Researcher: The target is Immunity protein 35 domain-containing protein from Desulfovibrionaceae, possibly a single domain of it: MTKMSQSAAARVEDLLREQLSELGIEVAKLEPHVVAENMKCDVFSDESMIYYWKGEPILRVEPESSEDGTTSWRMYTKDDLPAQ

The starting nanobody, numbered sequentially, is: EVQLLESGGGEVQPGGSLRLSCAASGFTISDYSMSWYRQAPGKQREWVSTINRLSLTQYAESVKGRFTISRDNAKNTLYLQMSSLRAEDTAVYYCAKDSSRGLFGNPEFDDFDYWGQGTLVTVKP

Folding the sequences together gives this model.
Amino acid sequence: MTKMSQSAAARVEDLLREQLSELGIEVAKLEPHVVAENMKCDVFSDESMIYYWKGEPILRVEPESSEDGTTSWRMYTKDDLPAQ
Amino acid sequence: EVQLLESGGGEVQPGGSLRLSCAASGFTISDYSMSWYRQAPGKQREWVSTINRLSLTQYAESVKGRFTISRDNAKNTLYLQMSSLRAEDTAVYYCAKDSSRGLFGNPEFDDFDYWGQGTLVTVKP
């Protein structure tokens, strides 16, 4: 599995918090059973991930290899996500 | 003082089921992301599943729909329920404590600091 940098991982966390806040969800008050019932994260064989809230995608994260063989990560929020 | 003790491995026919356990001591498992990894002979260790601090679960594509991660906070124990087992699931399975600060979990970034000894799962051909 391709390892993500700490700064990229922190951005994933920040974007998730922002997306949930736009849906009126205060992350600091989330309880585990609410998350278990409403949130999902699908991980795909190409190492991309999609986080969902109540079945709607809120963040997609994709690896992208550059010409020099390094991996960068693309992050798409709801405004950038294609129609599902 | 942190210890992780896996159990529940064994031999099983294809299509069978096993439940792995990971008894934790020295910390409270609900305060951290917890993961299962596996390593087949001659291969790199691979991520299997994670349950995060908010109980969001994540699965590798190869096990999705067949494996279920869970925990029992009263017993301080992590579980992996495996079903529809296949020959390619044969491996030593490890549980791992992740020290990462993420609330939502991120299988592309982990910062685990403790591992168990492993438990062998053999799926007969």
């Amino acid at each position: 599995m391709t390892k993500m940098s700490q700064s990229a991982a922190a951005r994933v966390e920040d974007l998730l918090r922002e997306q949930l806040s736009e849906l009126g969800i205060e992350v600091a008050k989330l309880e585990p059973h609410v998350v278990a019932e409403n949130m999902k994260c699908d991980v795909f064989s190409d190492e991309s991930m999609i986080y969902y809230w109540k079945g709607e995608p809120i963040l997609r994260v994709e690896p992208e290899s550059s010409e020099d063989g390094t991996t960068s990560w693309r992050m798409y929020t709801k405004d950038d996500l294609p129609a599902q | 003082e942190v210890q992780l003790l896996e159990s529940g491995g064994g031999e099983v026919q294809p299509g069978g089921s096993l439940r792995l356990s990971c008894a934790a001591s020295g910390f409270t498992i609900s305060d951290y992301s917890m993961s299962w990894y596996r390593q087949a002979p001659g291969k790199q260790r691979e991520w299997v599943s994670t349950i995060n601090r908010l109980s969001l679960t994540q699965y590798a594509e190869s096990v999705k729909g067949r494996f279920t991660i869970s925990r029992d906070n009263a017993k301080n124990t992590l579980y992996l329920q495996m079903s529809s087992l296949r020959a390619e699931d044969t491996a030593v399975y490890y549980c791992a404590k992740d020290s990462s600060r993420g609330l939502f979990g991120n299988p592309e970034f982990d910062d685990f600091d403790y591992w168990g000894q492993g438990t062998l799962v053999t799926v007969k051909p």

Modeller: All structures and binding effects here are computed, and would need confirming by experiment.

Researcher: What does L54→Y + E108→F do in the binder?

Modeller: In CDR2, L54 touches target V35. In CDR3, E108 lies against target M1, M4, E47, M49 and W73, sharing a backbone hydrogen bond with M4. The modelled interaction gets weaker. No reliable pose emerges, so either aromatic replacement could be responsible.

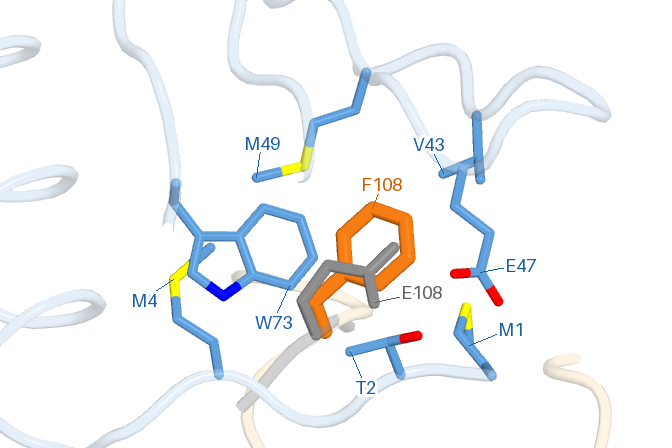
E108→F near target M4, E47 and W73, with the old side chain gray, the new one orange and target residues blue. Here and below, any dashes link polar atoms that lie close in one sampled model; only those that persist from model to model count as bonds in the text.

Researcher: And Q58→M + D110→G, again on the starting design?

Modeller: CDR2's Q58 rests on target C41, while CDR3's D110 grazes target K3. The pair is predicted to be advantageous, making this the parent, the best design so far, on which rounds build. M58 reaches target V43 as well as C41, and binder N106 gains a hydrogen bond to target Y51. Methionine plausibly suits the nonpolar patch, though glycine may contribute.

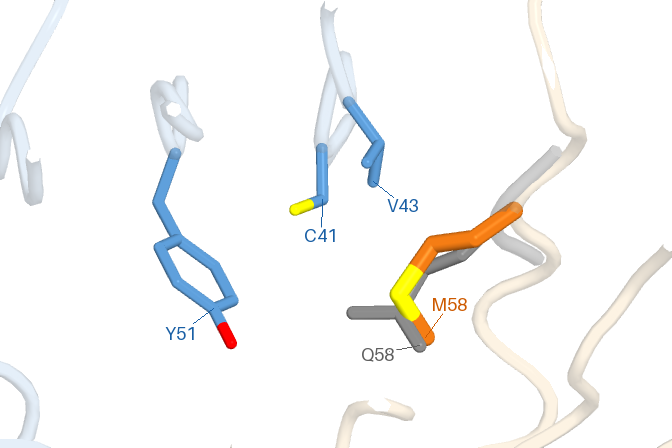
Q58→M beside target C41, V43 and Y51.

Researcher: How about L56→Y + N106→D?

Modeller: L56, in CDR2, sits against target M39, K40, C41 and Y51; N106, in CDR3, meets target M49 and Y51. The modelled interaction gets much weaker, with no dependable pose. Tyrosine may be too bulky, or aspartate's charge costly to bury.

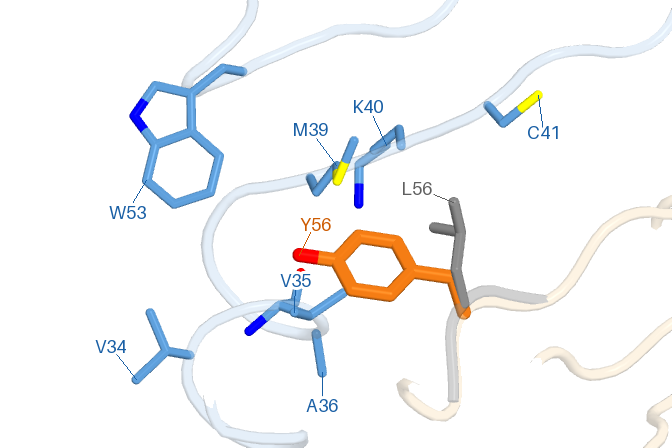
L56→Y, overlaid on the parent's pose, near target V35, M39 and C41.

Researcher: What follows from S55→M + L103→P?

Modeller: CDR2's S55 touches target P32, and the backbone of CDR3's L103 hydrogen-bonds to target E13. This round is predicted to be very damaging. M55 still meets P32, but P103 touches E13 without bonding, and binder N106 loses its bond to target Y51. Proline lacks a backbone NH, a likely cause, although the replacements are not separated.

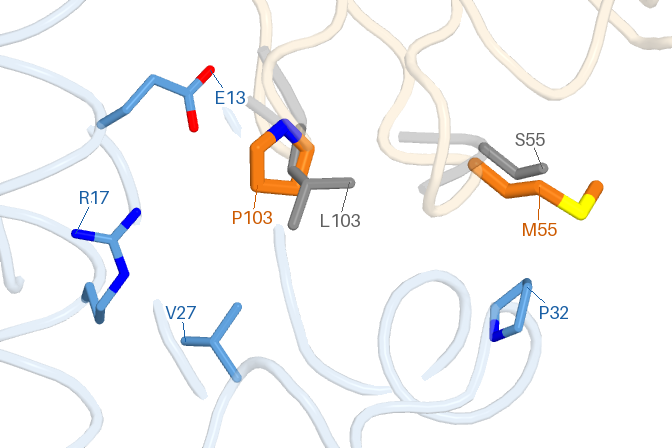
L103→P + S55→M with target E13, V27 and P32.

Researcher: Suppose CDR3 takes L103→D + F104→Y + F109→V.

Modeller: L103 bonds to target E13. F104 bonds through its backbone to target E13 and Y51, and nestles among E13, L16, L20, V27 and M39. F109 contacts target M4, A9, V12, M49, V61 and W73. The modelled interaction gets far weaker, and the binder's placement is uncertain. Possible causes are repulsion from E13, a hydroxyl in a greasy pocket, and valine's smaller surface.

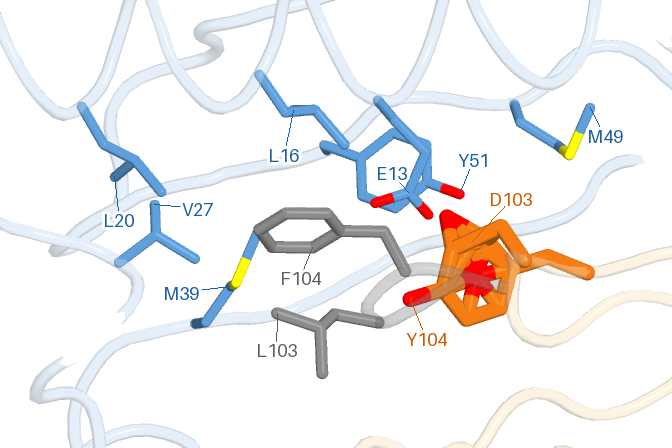
F104→Y + L103→D, overlaid on the parent's pose, near target E13, L16 and L20.

Researcher: What about L54→V + M58→I in CDR2?

Modeller: L54 contacts target V35, and M58 target C41 and V43. Here the modelled interaction gets stronger, giving a new parent. V54 only brushes V35, I58 keeps C41, and binder F104 and D111 gain packing against target Y51 and K3 respectively. The reduced local contacts do not explain the gain; perhaps beta-branched side chains steady the loop.

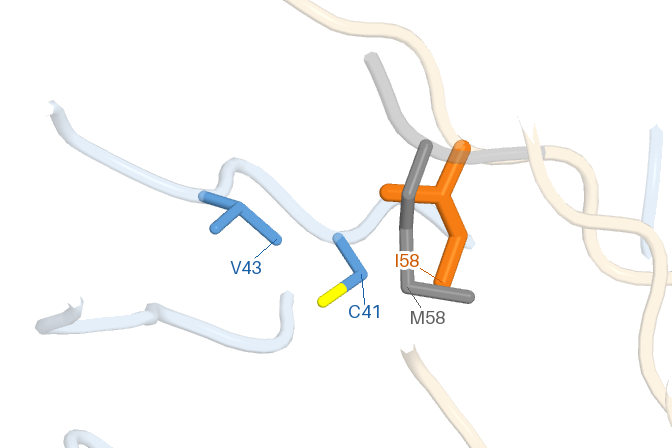
M58→I beside target C41 and V43.

Researcher: How does L103→M + E108→M + G110→A fare?

Modeller: L103 bonds to target E13, and G110 skims target K3. E108 lies among target M1, M49 and W73, close to the likewise negative E47. The combination is predicted to be advantageous and is carried forward. M108 keeps those neighbours and the backbone bond to target M4, M103 adds target V27, and A110 has no lasting contact. Removing charge repulsion is a plausible reason, though not isolated.

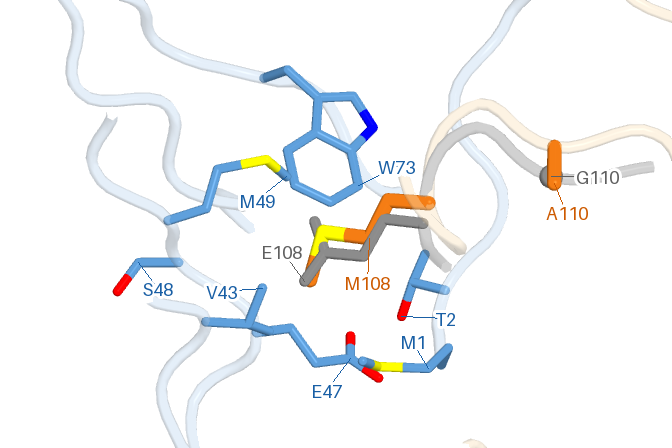
E108→M + G110→A with target M1, E47, M49 and W73.

Researcher: And M103→L + M108→F?

Modeller: M103 meets target E13 and V27, while M108 lies against target M1, E47, M49 and W73. The modelled interaction gets stronger, so this becomes the parent. L103 gives up V27 but retains the E13 bond, and F108 adds packing against target M4 and V43. The ring probably fills this largely hydrophobic site better, although leucine's return may also matter.

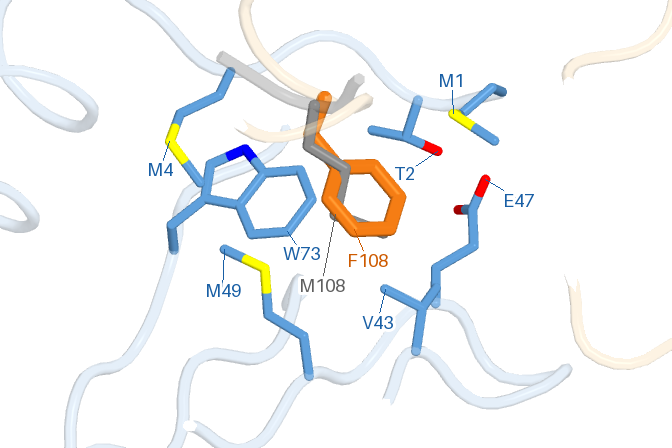
M108→F among target M4, V43, M49 and W73.

Researcher: What happens with S55→W + L56→Y + F108→M?

Modeller: S55 touches target P32, L56 spans target V35, M39, K40, C41 and Y51, and F108 fills the site just described. These replacements are predicted to be severely damaging, leaving no trustworthy pose. Large rings may crowd CDR2 while methionine surrenders packing.

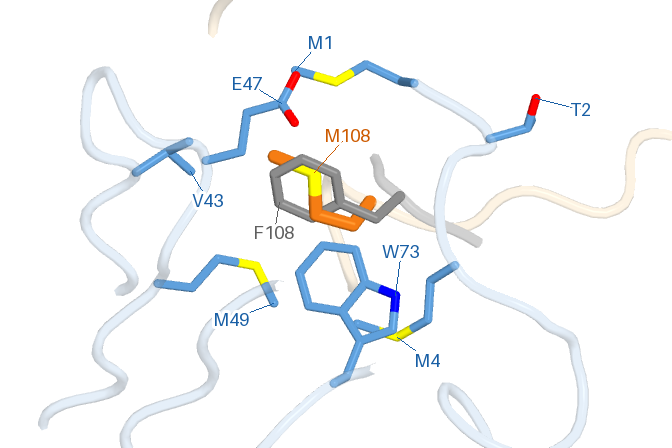
F108→M near target M4, V43 and W73.

Researcher: Consider I58→T + L103→R.

Modeller: I58 covers target C41 and V43, and L103 bonds to target E13. The modelled interaction gets much weaker. Without a clear pose, the reason is conjecture: threonine offers less nonpolar surface, and arginine may fit poorly despite the nearby glutamate.

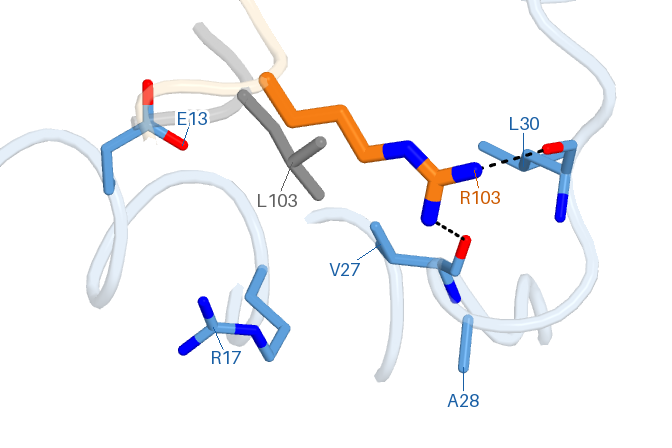
L103→R near target E13, R17 and V27.

Researcher: What of F104→V + F109→K?

Modeller: F104 occupies the pocket around target L16 and L20, while F109 now rests along target M4, S5, Q6 and A9. Replacing both is predicted to be highly damaging. The new contacts are uncertain, but lost aromatic packing is a reasonable explanation.

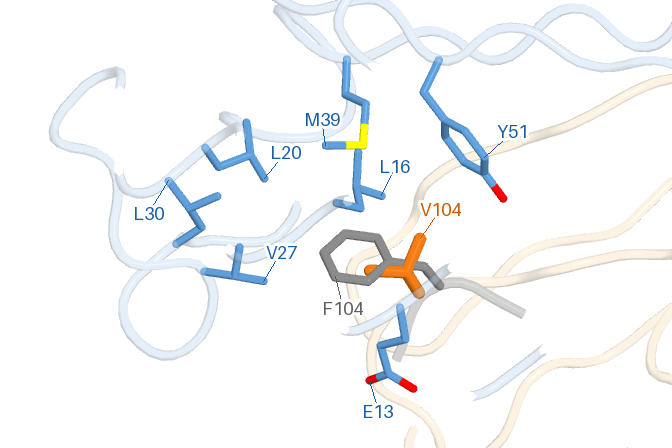
F104→V near target L16, L20, V27 and M39.

Researcher: How does V54→L + A110→D compare with the parent?

Modeller: V54 grazes target P32 and V35; A110 has no consistent partner. With these starting residues restored, the modelled interaction gets far weaker. L54 touches V35 and D110 forms a salt bridge with target K3, but binder L56 loses target V35 and C41, and binder G105 replaces F104 in bonding to target Y51. The new contacts may come at the expense of how the loops sit.

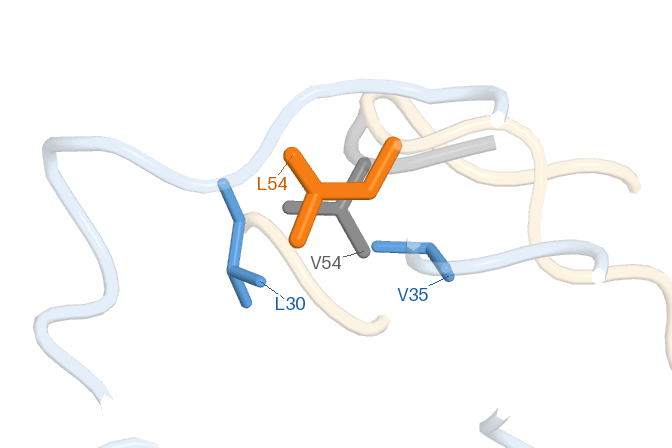
V54→L beside target L30 and V35.

Researcher: And F104→V + A110→D?

Modeller: F104 fills its pocket, whereas A110 holds nothing steadily. This pairing is predicted to be very damaging. V104 touches target V12, E13 and Y51, losing L16, L20, V27, M39 and the backbone bonds. D110 again pairs with target K3. Valine seems too short, though aspartate may share the blame.

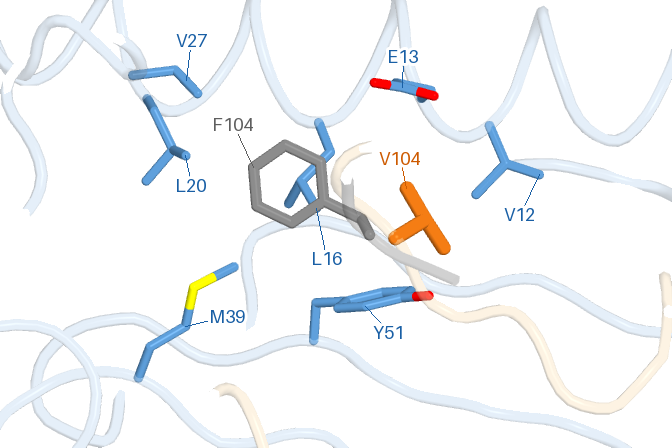
F104→V with target V12, E13, L16 and Y51.

Researcher: What does L56→K + Y59→F do in CDR2?

Modeller: L56 lies on the patch around target M39 and C41, and Y59 just reaches target V43. The modelled interaction gets much weaker, without a settled pose. Putting lysine's charge on a mostly nonpolar patch is the likelier problem.

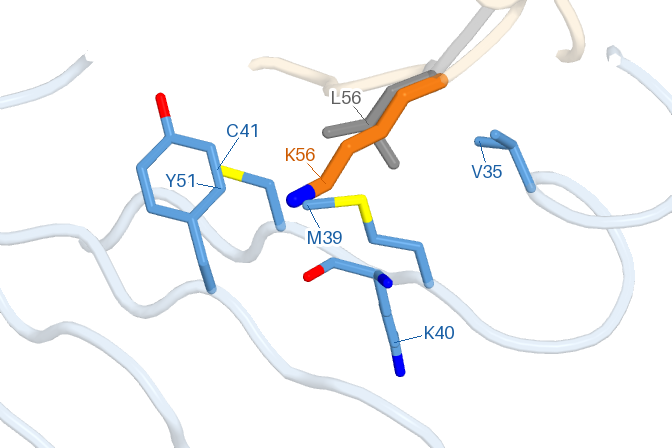
L56→K, overlaid on the parent's pose, near target M39, K40 and C41.

Researcher: Take L56→G + F104→L + N106→D.

Modeller: L56 covers that same patch, F104 sits by target L16 and L20, and N106 touches target M49. Together they are predicted to be heavily damaging. No convincing pose results; smaller side chains may leave gaps, and the added charge may hurt.

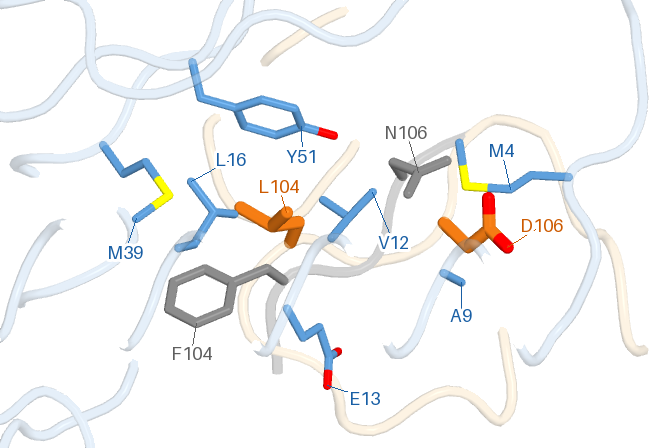
F104→L + N106→D near target E13, L16, M39 and Y51.

Researcher: What about F104→N + F108→I?

Modeller: F104 contacts the pocket including target L16 and V27, and F108 the one including target M49 and W73. The modelled interaction gets far weaker. The arrangement is unresolved, but polar asparagine and smaller, branched isoleucine may be poor substitutes for flat rings.

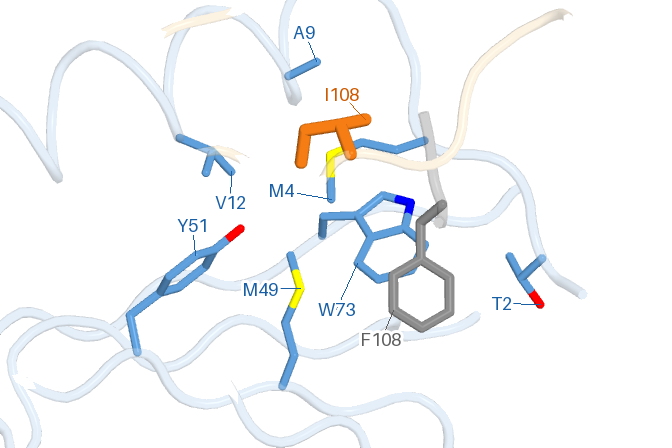
F108→I, overlaid on the parent's pose, near target M4, M49 and W73.

Researcher: Which design ranks highest overall?

Modeller: The parent from round eight, carrying L54→V + Q58→I + E108→F + D110→A. Its interface is confidently predicted, and its modelled interaction is far stronger than the starting design's: EVQLLESGGGEVQPGGSLRLSCAASGFTISDYSMSWYRQAPGKQREWVSTINRVSLTIYAESVKGRFTISRDNAKNTLYLQMSSLRAEDTAVYYCAKDSSRGLFGNPFFADFDYWGQGTLVTVKP

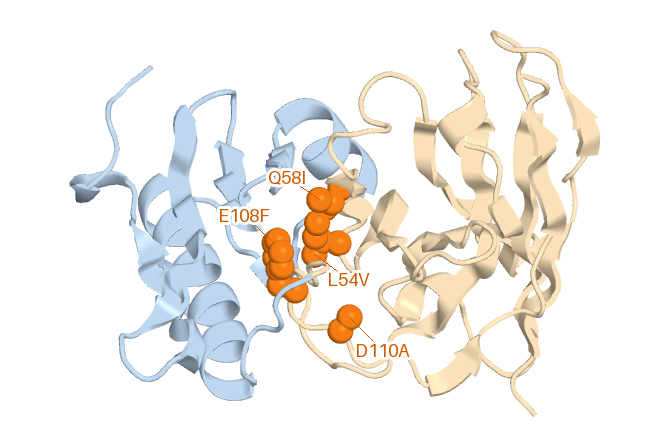
The final complex, with the target pale blue, the binder pale orange and side chains differing from the start as orange spheres.

Researcher: What does this target want from a binder?

Modeller: The predictions favor hydrophobic packing secured by backbone hydrogen bonds. In CDR3, that means phenylalanine at 104 for the target's L16 and L20 pocket, at 108 near target M49 and W73, and at 109 along target M4 to A9. Binder backbones at 103 and 104 should bond to target E13, and at 108 to target M4.

In CDR2, they favor leucine at 56, a nonpolar residue such as isoleucine at 58, and compact residues at 54 and 55. From the framework, W47 covers target M1 and V43, E61 bonds to the backbone of target S45, and K64 pairs with target D42.

Because replacements come in groups, individual preferences are inferred. Still, the predictions argue against shrinking the phenylalanines, tyrosine, lysine or glycine at 56, proline or charge at 103, and acidic side chains at 106, 108 or 110.